Target, a DUF2007 domain-containing protein from Gammaproteobacteria: MKLVYTHESKILVDSVRLLLEENGISTTLRNEFSSSAVGELSPIDTWPEVWVDEHSYLRATKVIDAMNSQIEERAWRCSGCGEENEATFEICWNCLKERVE

Starting design, a 73-residue minibinder: SFGTALVVLIDKLMKVESPEELRKYRHYIFSAYKMARERGKAERVYKLFESLLDYYDEEVKKKTEKILEELKQ

This is the structural model for those sequences.
């Protein structure tokens, strides 16, 4: 198994698991409740982690890379009401008009 | 995609600090839940939205709880 995603927020980790599963990729969650009574782990070592089988690794990394690319895409302005919308949303949050090309 | 849009929606919702900001995402919350139901993922997506309540002050939390109740109707 190989690590493909980690974040300090479990909510984001769980949503990325759902994204991968929607793309036909089985996932395993690690460190969900990790802590040490004897020693200290670094903050990053205690973060929830998403793992996939080695045969799914390249496909999983491509899905995550595409996600990160869409997050970086430019916001768009609604032609109907002028409000700005995140790139991943295809309908205006304010007036519900569809995104224009 | 549904999956990517949901991740982005969750990320933005975690940063909401006012009822006005929350209103910007109301339609997306309903659309995401509807799509989750169509895919057999309603419970998982509902729990994701429910987990957001721990990030909010009381005013935003109450507004979010009303949206969650409406989703189940």

The site on the target comprises a helix face from Ile11 to Glu22, a second helical patch at Met67, Gln70 and Ile71, and a mostly loop stretch from Glu84 to Leu96. All structures and binding effects here are computed, not observed. Mutations are always in the binder, and the partners named for them are target residues.

The first mutant carries Y28H and S31M, both in helix 2. Tyr28 lies against the target's Phe89, Ile91 and Trp93 and hydrogen-bonds to Asn85 and the loop backbone, while Ser31 has no stable partner. Per the model, binding drops sharply. His28 loses the bonds to Asn85 and the Trp93 backbone, and Met31 only grazes Ile91. Histidine may be too short to replace tyrosine here.

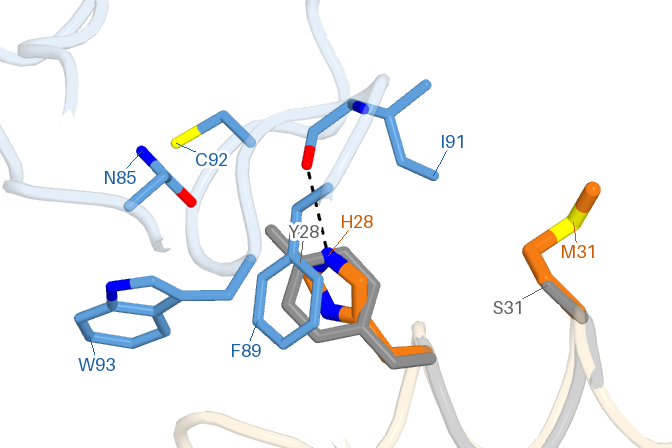
Y28H and S31M near the target's Asn85, Phe89, Ile91 and Trp93, with old side chains gray, new ones orange and target residues blue. Each close-up shows one of several predicted models, with close polar atoms joined by dashes; a bond that most other predictions lack is treated as absent in the text.

Next come L6W and R23N. Leu6 in helix 1 rests on the target's Leu18, and Arg23 in helix 2 brushes Trp93 and Asn94. Association is predicted to be strongly disfavored relative to the running best. Trp6 reaches Ser15 as well as Leu18, and Asn23 has no lasting contact. These small changes do not explain the drop.

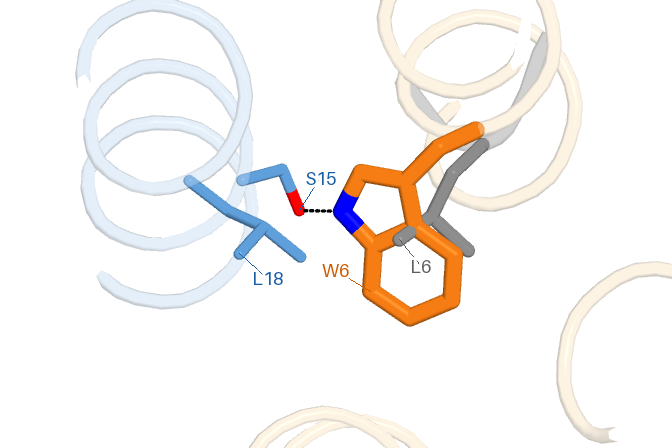
L6W beside the target's Ser15 and Leu18.

T4A and Y25P change an N-terminal loop threonine that meets Met67 and hydrogen-bonds to Gln70, and a helix 2 tyrosine that lies on Phe89. The modeled complex forms much less readily. Ala4 keeps only Met67, Pro25 leaves the target, and the binder's Tyr28 loses part of its hold. Proline may distort helix 2.

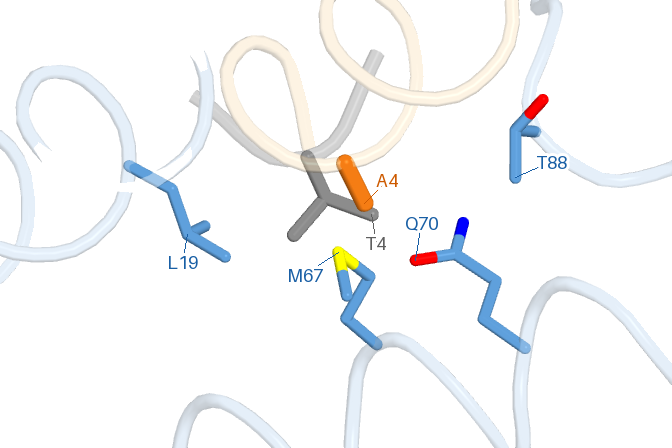
T4A among the target's Leu19, Met67, Gln70 and Thr88.

The following mutant combines D11Y, K24R, K41R and Y55L. Asp11 skims the target's Leu12, Lys24 lies on Trp93, Lys41 on Leu18, and Tyr55 touches Ile11 and hydrogen-bonds to Ser9. The predicted interface is better, and this becomes the running best, with all four mutations carried forward. Tyr11 covers Leu12 and Ile71, Arg24 adds a hydrogen bond to the Glu84 backbone, Arg41 adds a salt bridge to Glu22, and Leu55 keeps only Ile11. A ring on nonpolar surface and longer cations near acids are plausible gains, though none is isolated.

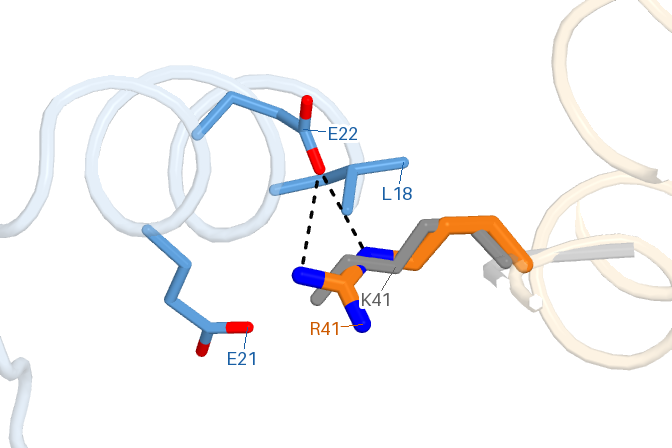
K41R near the target's Leu18, Glu21 and Glu22.

G3P is paired with Y28H. Gly3 hardly reaches the target's Leu19, and Tyr28 still bonds to Asn85 and the backbone of Ile91 and Trp93. In the model, the pair appears to impair binding severely. Pro3 settles on Leu19 and Glu22, while His28 trades tyrosine's hydrogen bonds for one to the Glu86 backbone. The new contacts apparently do not compensate.

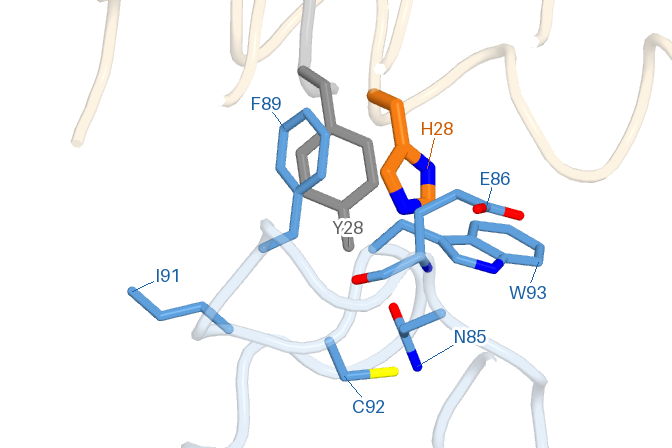
Y28H with the target's Asn85, Glu86, Phe89, Ile91 and Trp93.

I10M, Y28W, R44N and L48H span all three helices. Ile10 touches the target's Ser15, Tyr28 holds the loop, Arg44 pairs with Glu21 over Leu18, and Leu48 sits on Asp14 and Ser15. The mutant is expected to fall far short of the running best. It has no reliable placement on the target, so the loss cannot be assigned to one mutation.

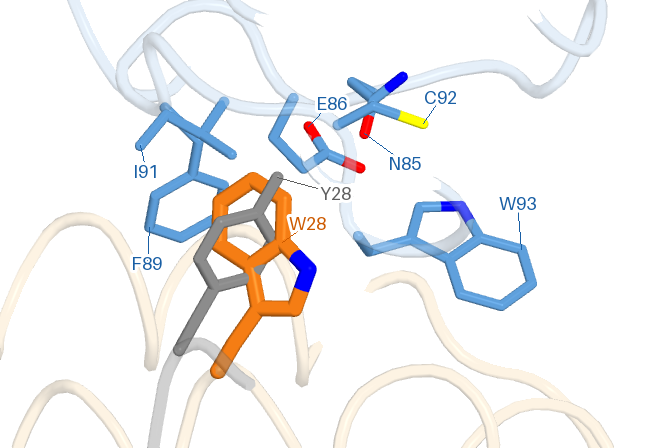
Y28W, overlaid on the earlier pose, near the target's Asn85, Phe89, Ile91 and Trp93.

L6W returns alongside Y28F, changing the leucine on the target's Leu18 and removing the hydroxyl from the loop-bound tyrosine. Predicted binding moves steeply downward. Trp6 gains a hydrogen bond to Ser15, but Phe28 retains only its Phe89 contact. This suggests that the hydroxyl matters, although Trp6, present in an earlier losing mutant, may share the blame.

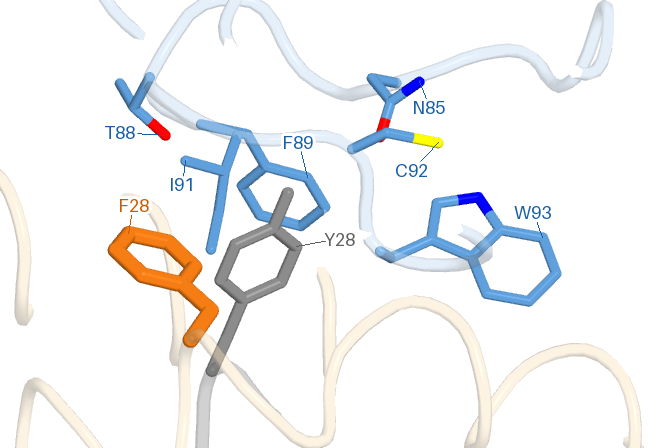
Y28F near the target's Asn85, Phe89, Ile91 and Trp93.

H27S and L48A shorten two side chains, His27 on the target's Leu96 and Leu48 on Asp14 and Ser15. Computed association is heavily disfavored. No dependable pose emerges, perhaps because packing is removed from both sides of the interface at once.

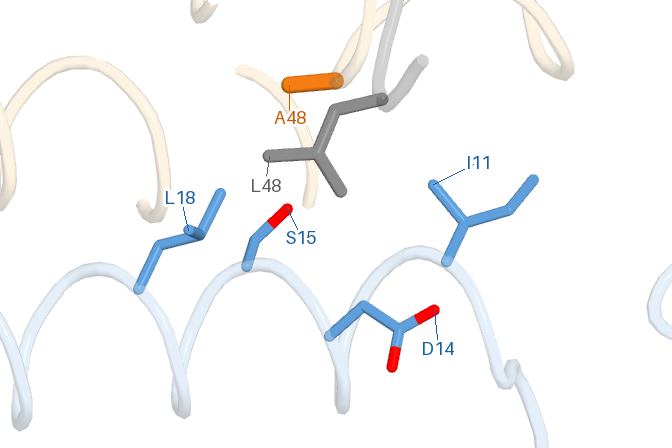
L48A opposite the target's Ile11, Asp14, Ser15 and Leu18.

R23L and R24Q neutralize neighboring arginines. Arg23 grazes the target's Trp93, while Arg24 lies on it and bonds to the Glu84 backbone. The complex is predicted to form far less readily. Leu23 has no persistent partner and Gln24 scarcely reaches Trp93. A long cation probably suits this spot, with an aromatic ring beside acidic residues.

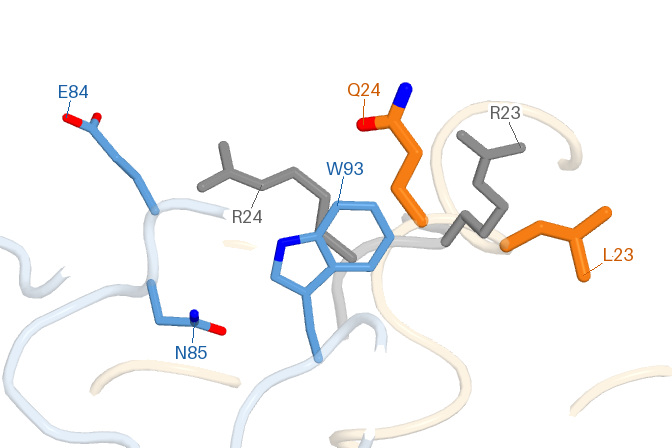
R24Q and R23L near the target's Glu84, Asn85 and Trp93.

Another mutant carries R23M, R24H, Y25H and S51I. Besides the same arginines at Trp93, it replaces Tyr25, now just brushing Glu86 and Phe89, and Ser51, which meets the target's Ile11. Its modeled interface is much worse than that of the running best. The pose is unresolved; losing Arg24 is one candidate cause among several.

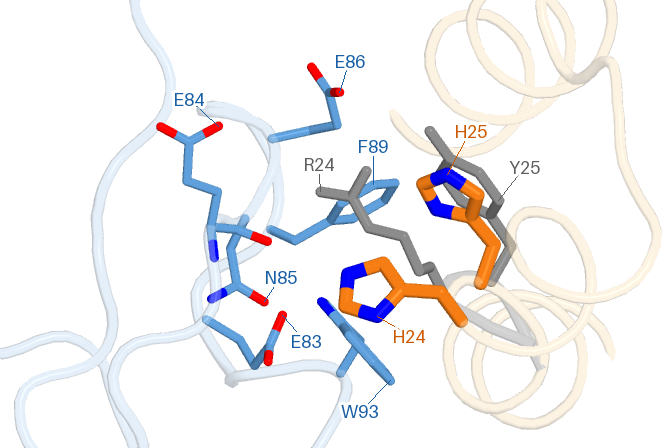
R24H and Y25H, overlaid on the earlier pose, near the target's Glu84, Glu86, Phe89 and Trp93.

F2Y, R24E, R39A and L48F follow. Phe2 rests on the target's Glu22, Arg39 forms a salt bridge with it, Arg24 meets Glu84 and Trp93, and Leu48 covers Asp14 and Ser15. The set appears to weaken predicted binding greatly. The model cannot place the binder with confidence. Removing two cations and adding an acid plausibly works against so acidic a surface.

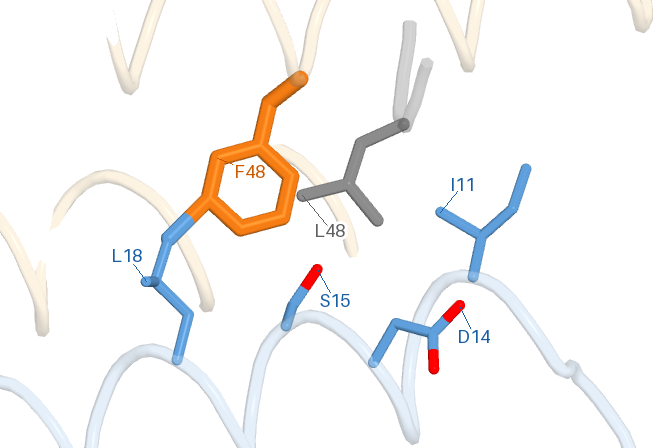
L48F opposite the target's Ile11, Asp14, Ser15 and Leu18.

F2L, R24K, Y25A and R44N alter the phenylalanine on the target's Glu22, the arginine on Trp93, the tyrosine near Phe89 and the arginine paired with Glu21. This mutant is expected to trail the running best by a wide margin. Again there is no trustworthy pose. Asn44 removes a positive charge near the target's Arg17, but also the means to salt-bridge Glu21.

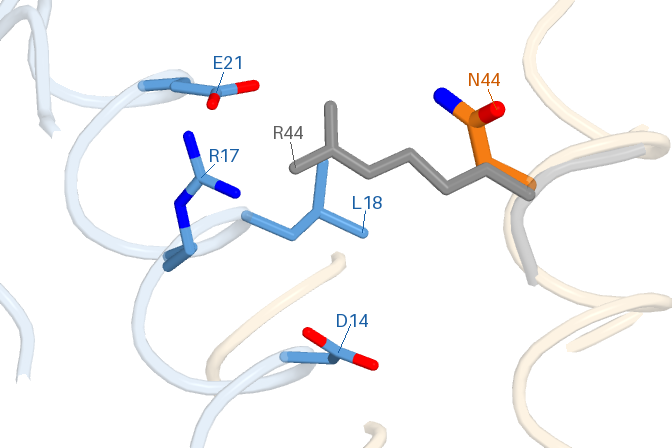
R44N, overlaid on the earlier pose, near the target's Arg17, Leu18 and Glu21.

Next are K12A, H27K, R41K and R44K. Lys12, Arg41 and Arg44 form salt bridges with the target's Glu86, Glu22 and Glu21, respectively, and His27 touches Leu96. Per the model, binding falls markedly. All three bridges vanish, Lys44 keeps only Leu18, and Lys27 shifts to Trp93. Charge alone seems insufficient at 41 and 44, where arginine's reach and broad guanidinium group may be needed.

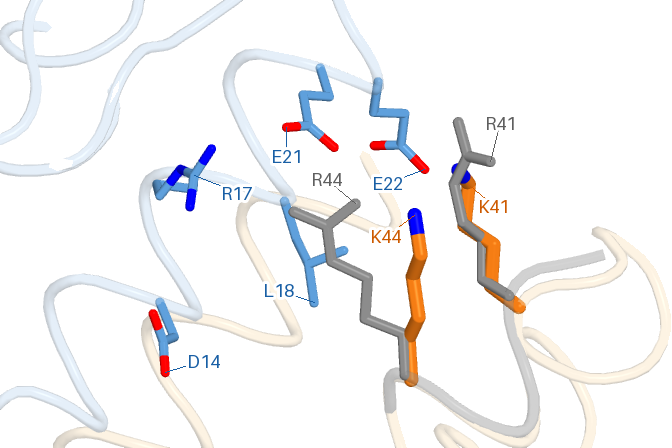
R44K and R41K facing the target's Leu18, Glu21 and Glu22.

F2E and A5P sit at the N-terminus, where Phe2 lies on the target's Glu22 and Ala5 skims Thr88 and Phe89. Association is predicted to be favored over the running best, so both are carried forward. Glu2 leaves Glu22 and grazes Ile91, and Pro5 rests on Thr88. The binder's Thr4 moves from Gln70 to hydrogen-bond with Thr88's side chain and backbone. Proline may stiffen this arrangement, or repulsion from Glu22 may redirect the tail; the two are not separated.

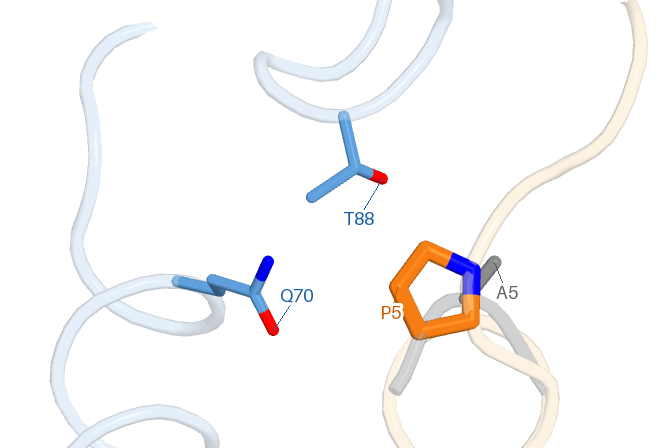
A5P near the target's Gln70 and Thr88.

Y11L, Y25R, Y28S and R41K are made on this new background. Tyr11 covers the target's Leu12 and Ile71, Tyr25 now hydrogen-bonds to Glu86, Tyr28 bonds to the backbone of Glu90 and Ile91, and Arg41 pairs with Glu22. The computed complex forms much less readily. No convincing pose remains, consistent with losing three interface rings together.

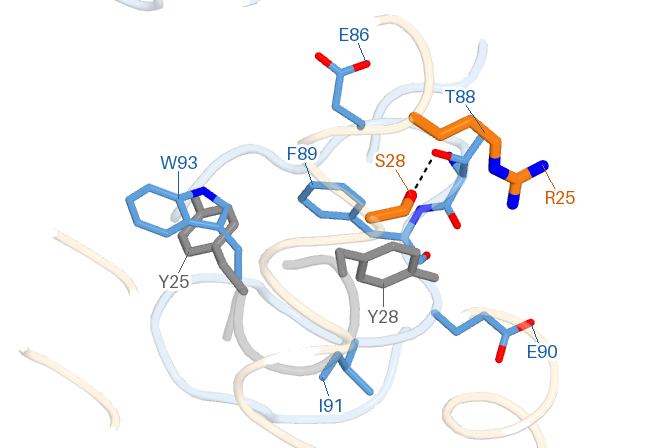
Y28S and Y25R beside the target's Glu86, Phe89, Glu90 and Ile91.

I10E and R44A replace the isoleucine on the target's Ser15 and the arginine spanning Leu18 and Glu21. The predicted interface is far poorer, and the binder's placement is uncertain. A carboxylate near the nonpolar Ile11 and Leu12 could be costly, as could the missing salt bridge.

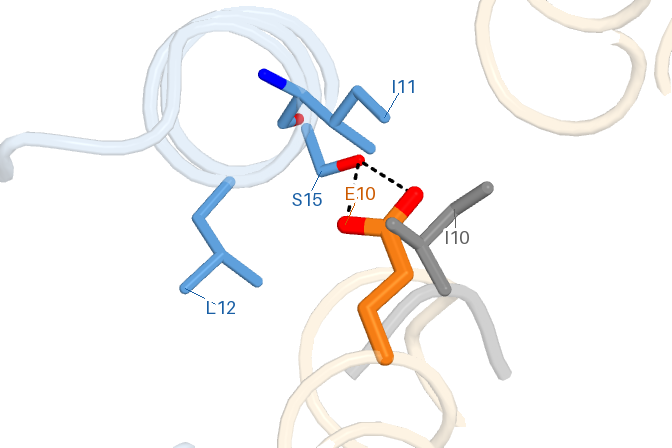
I10E near the target's Ile11, Leu12 and Ser15.

T4V, V7I, Y28S and R44W come together. Thr4 bonds to the target's Thr88, Val7 nestles among Ser15, Val16, Leu19 and Met67, Tyr28 holds the loop, and Arg44 pairs with Glu21. Modeled binding appears badly impaired, with no reliable pose. Three polar anchors change at once, so little can be inferred about Ile7.

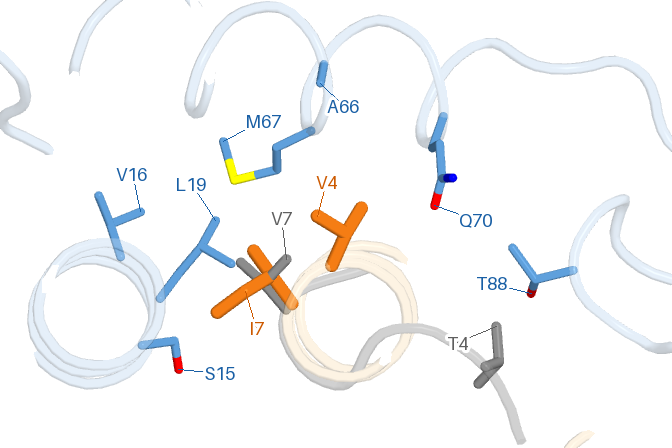
V7I and T4V among the target's Ser15, Val16, Leu19, Met67 and Thr88.

T4E and R23L replace the threonine bonded to the target's Thr88 and an arginine that now lies on Trp93. The mutant is expected to fall short of the running best. Leu23 keeps Trp93, but Glu4 moves to Leu19, Met67 and Gln70, and the binder's Pro5 leaves Thr88. Losing the threonine's hydrogen bonds is a likely contributor.

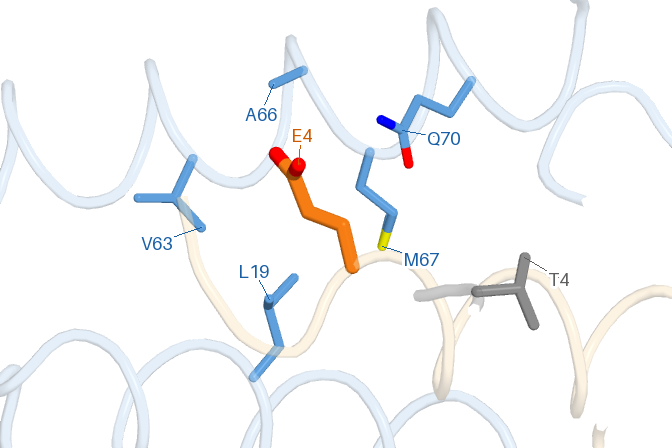
T4E, with the old binder overlaid on the new pose, near the target's Leu19, Met67 and Gln70.

The best design overall carries F2E, A5P, D11Y, K24R, K41R and Y55L, and is predicted to bind far better than the start, with a confidently modeled interface.

Final design: SEGTPLVVLIYKLMKVESPEELRRYRHYIFSAYKMARERGRAERVYKLFESLLDLYDEEVKKKTEKILEELKQ

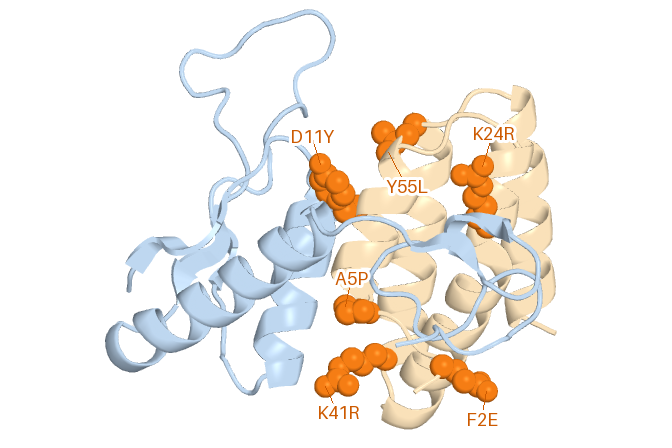
The final complex, with the target pale blue, the binder pale orange and side chains that differ from the start as orange spheres.

The predictions favor a nonpolar center with polar anchors around it, though every mutant combines changes and single-position preferences remain inferences. On the target's helices, binder Val7 fits against Val16, Leu19 and Met67, Tyr11 covers Leu12 and Ile71, Leu48 meets Asp14, and Leu52 and Leu55 lie on Ile11. On the target's loop, the model favors binder tyrosines at 25 and especially 28, offering both a ring for Phe89 and a hydroxyl, with Arg24 on Trp93 and Thr4 and Pro5 at Thr88. The target's acids suit long cations: binder Lys12 for Glu86, Arg39 and Arg41 for Glu22, and Arg44 for Glu21. Changes to avoid, as predicted, include replacing Tyr28, Arg24, Arg44 or Leu48, lysine at 41, tryptophan at 6, proline at 25, and acids at 4 or 10.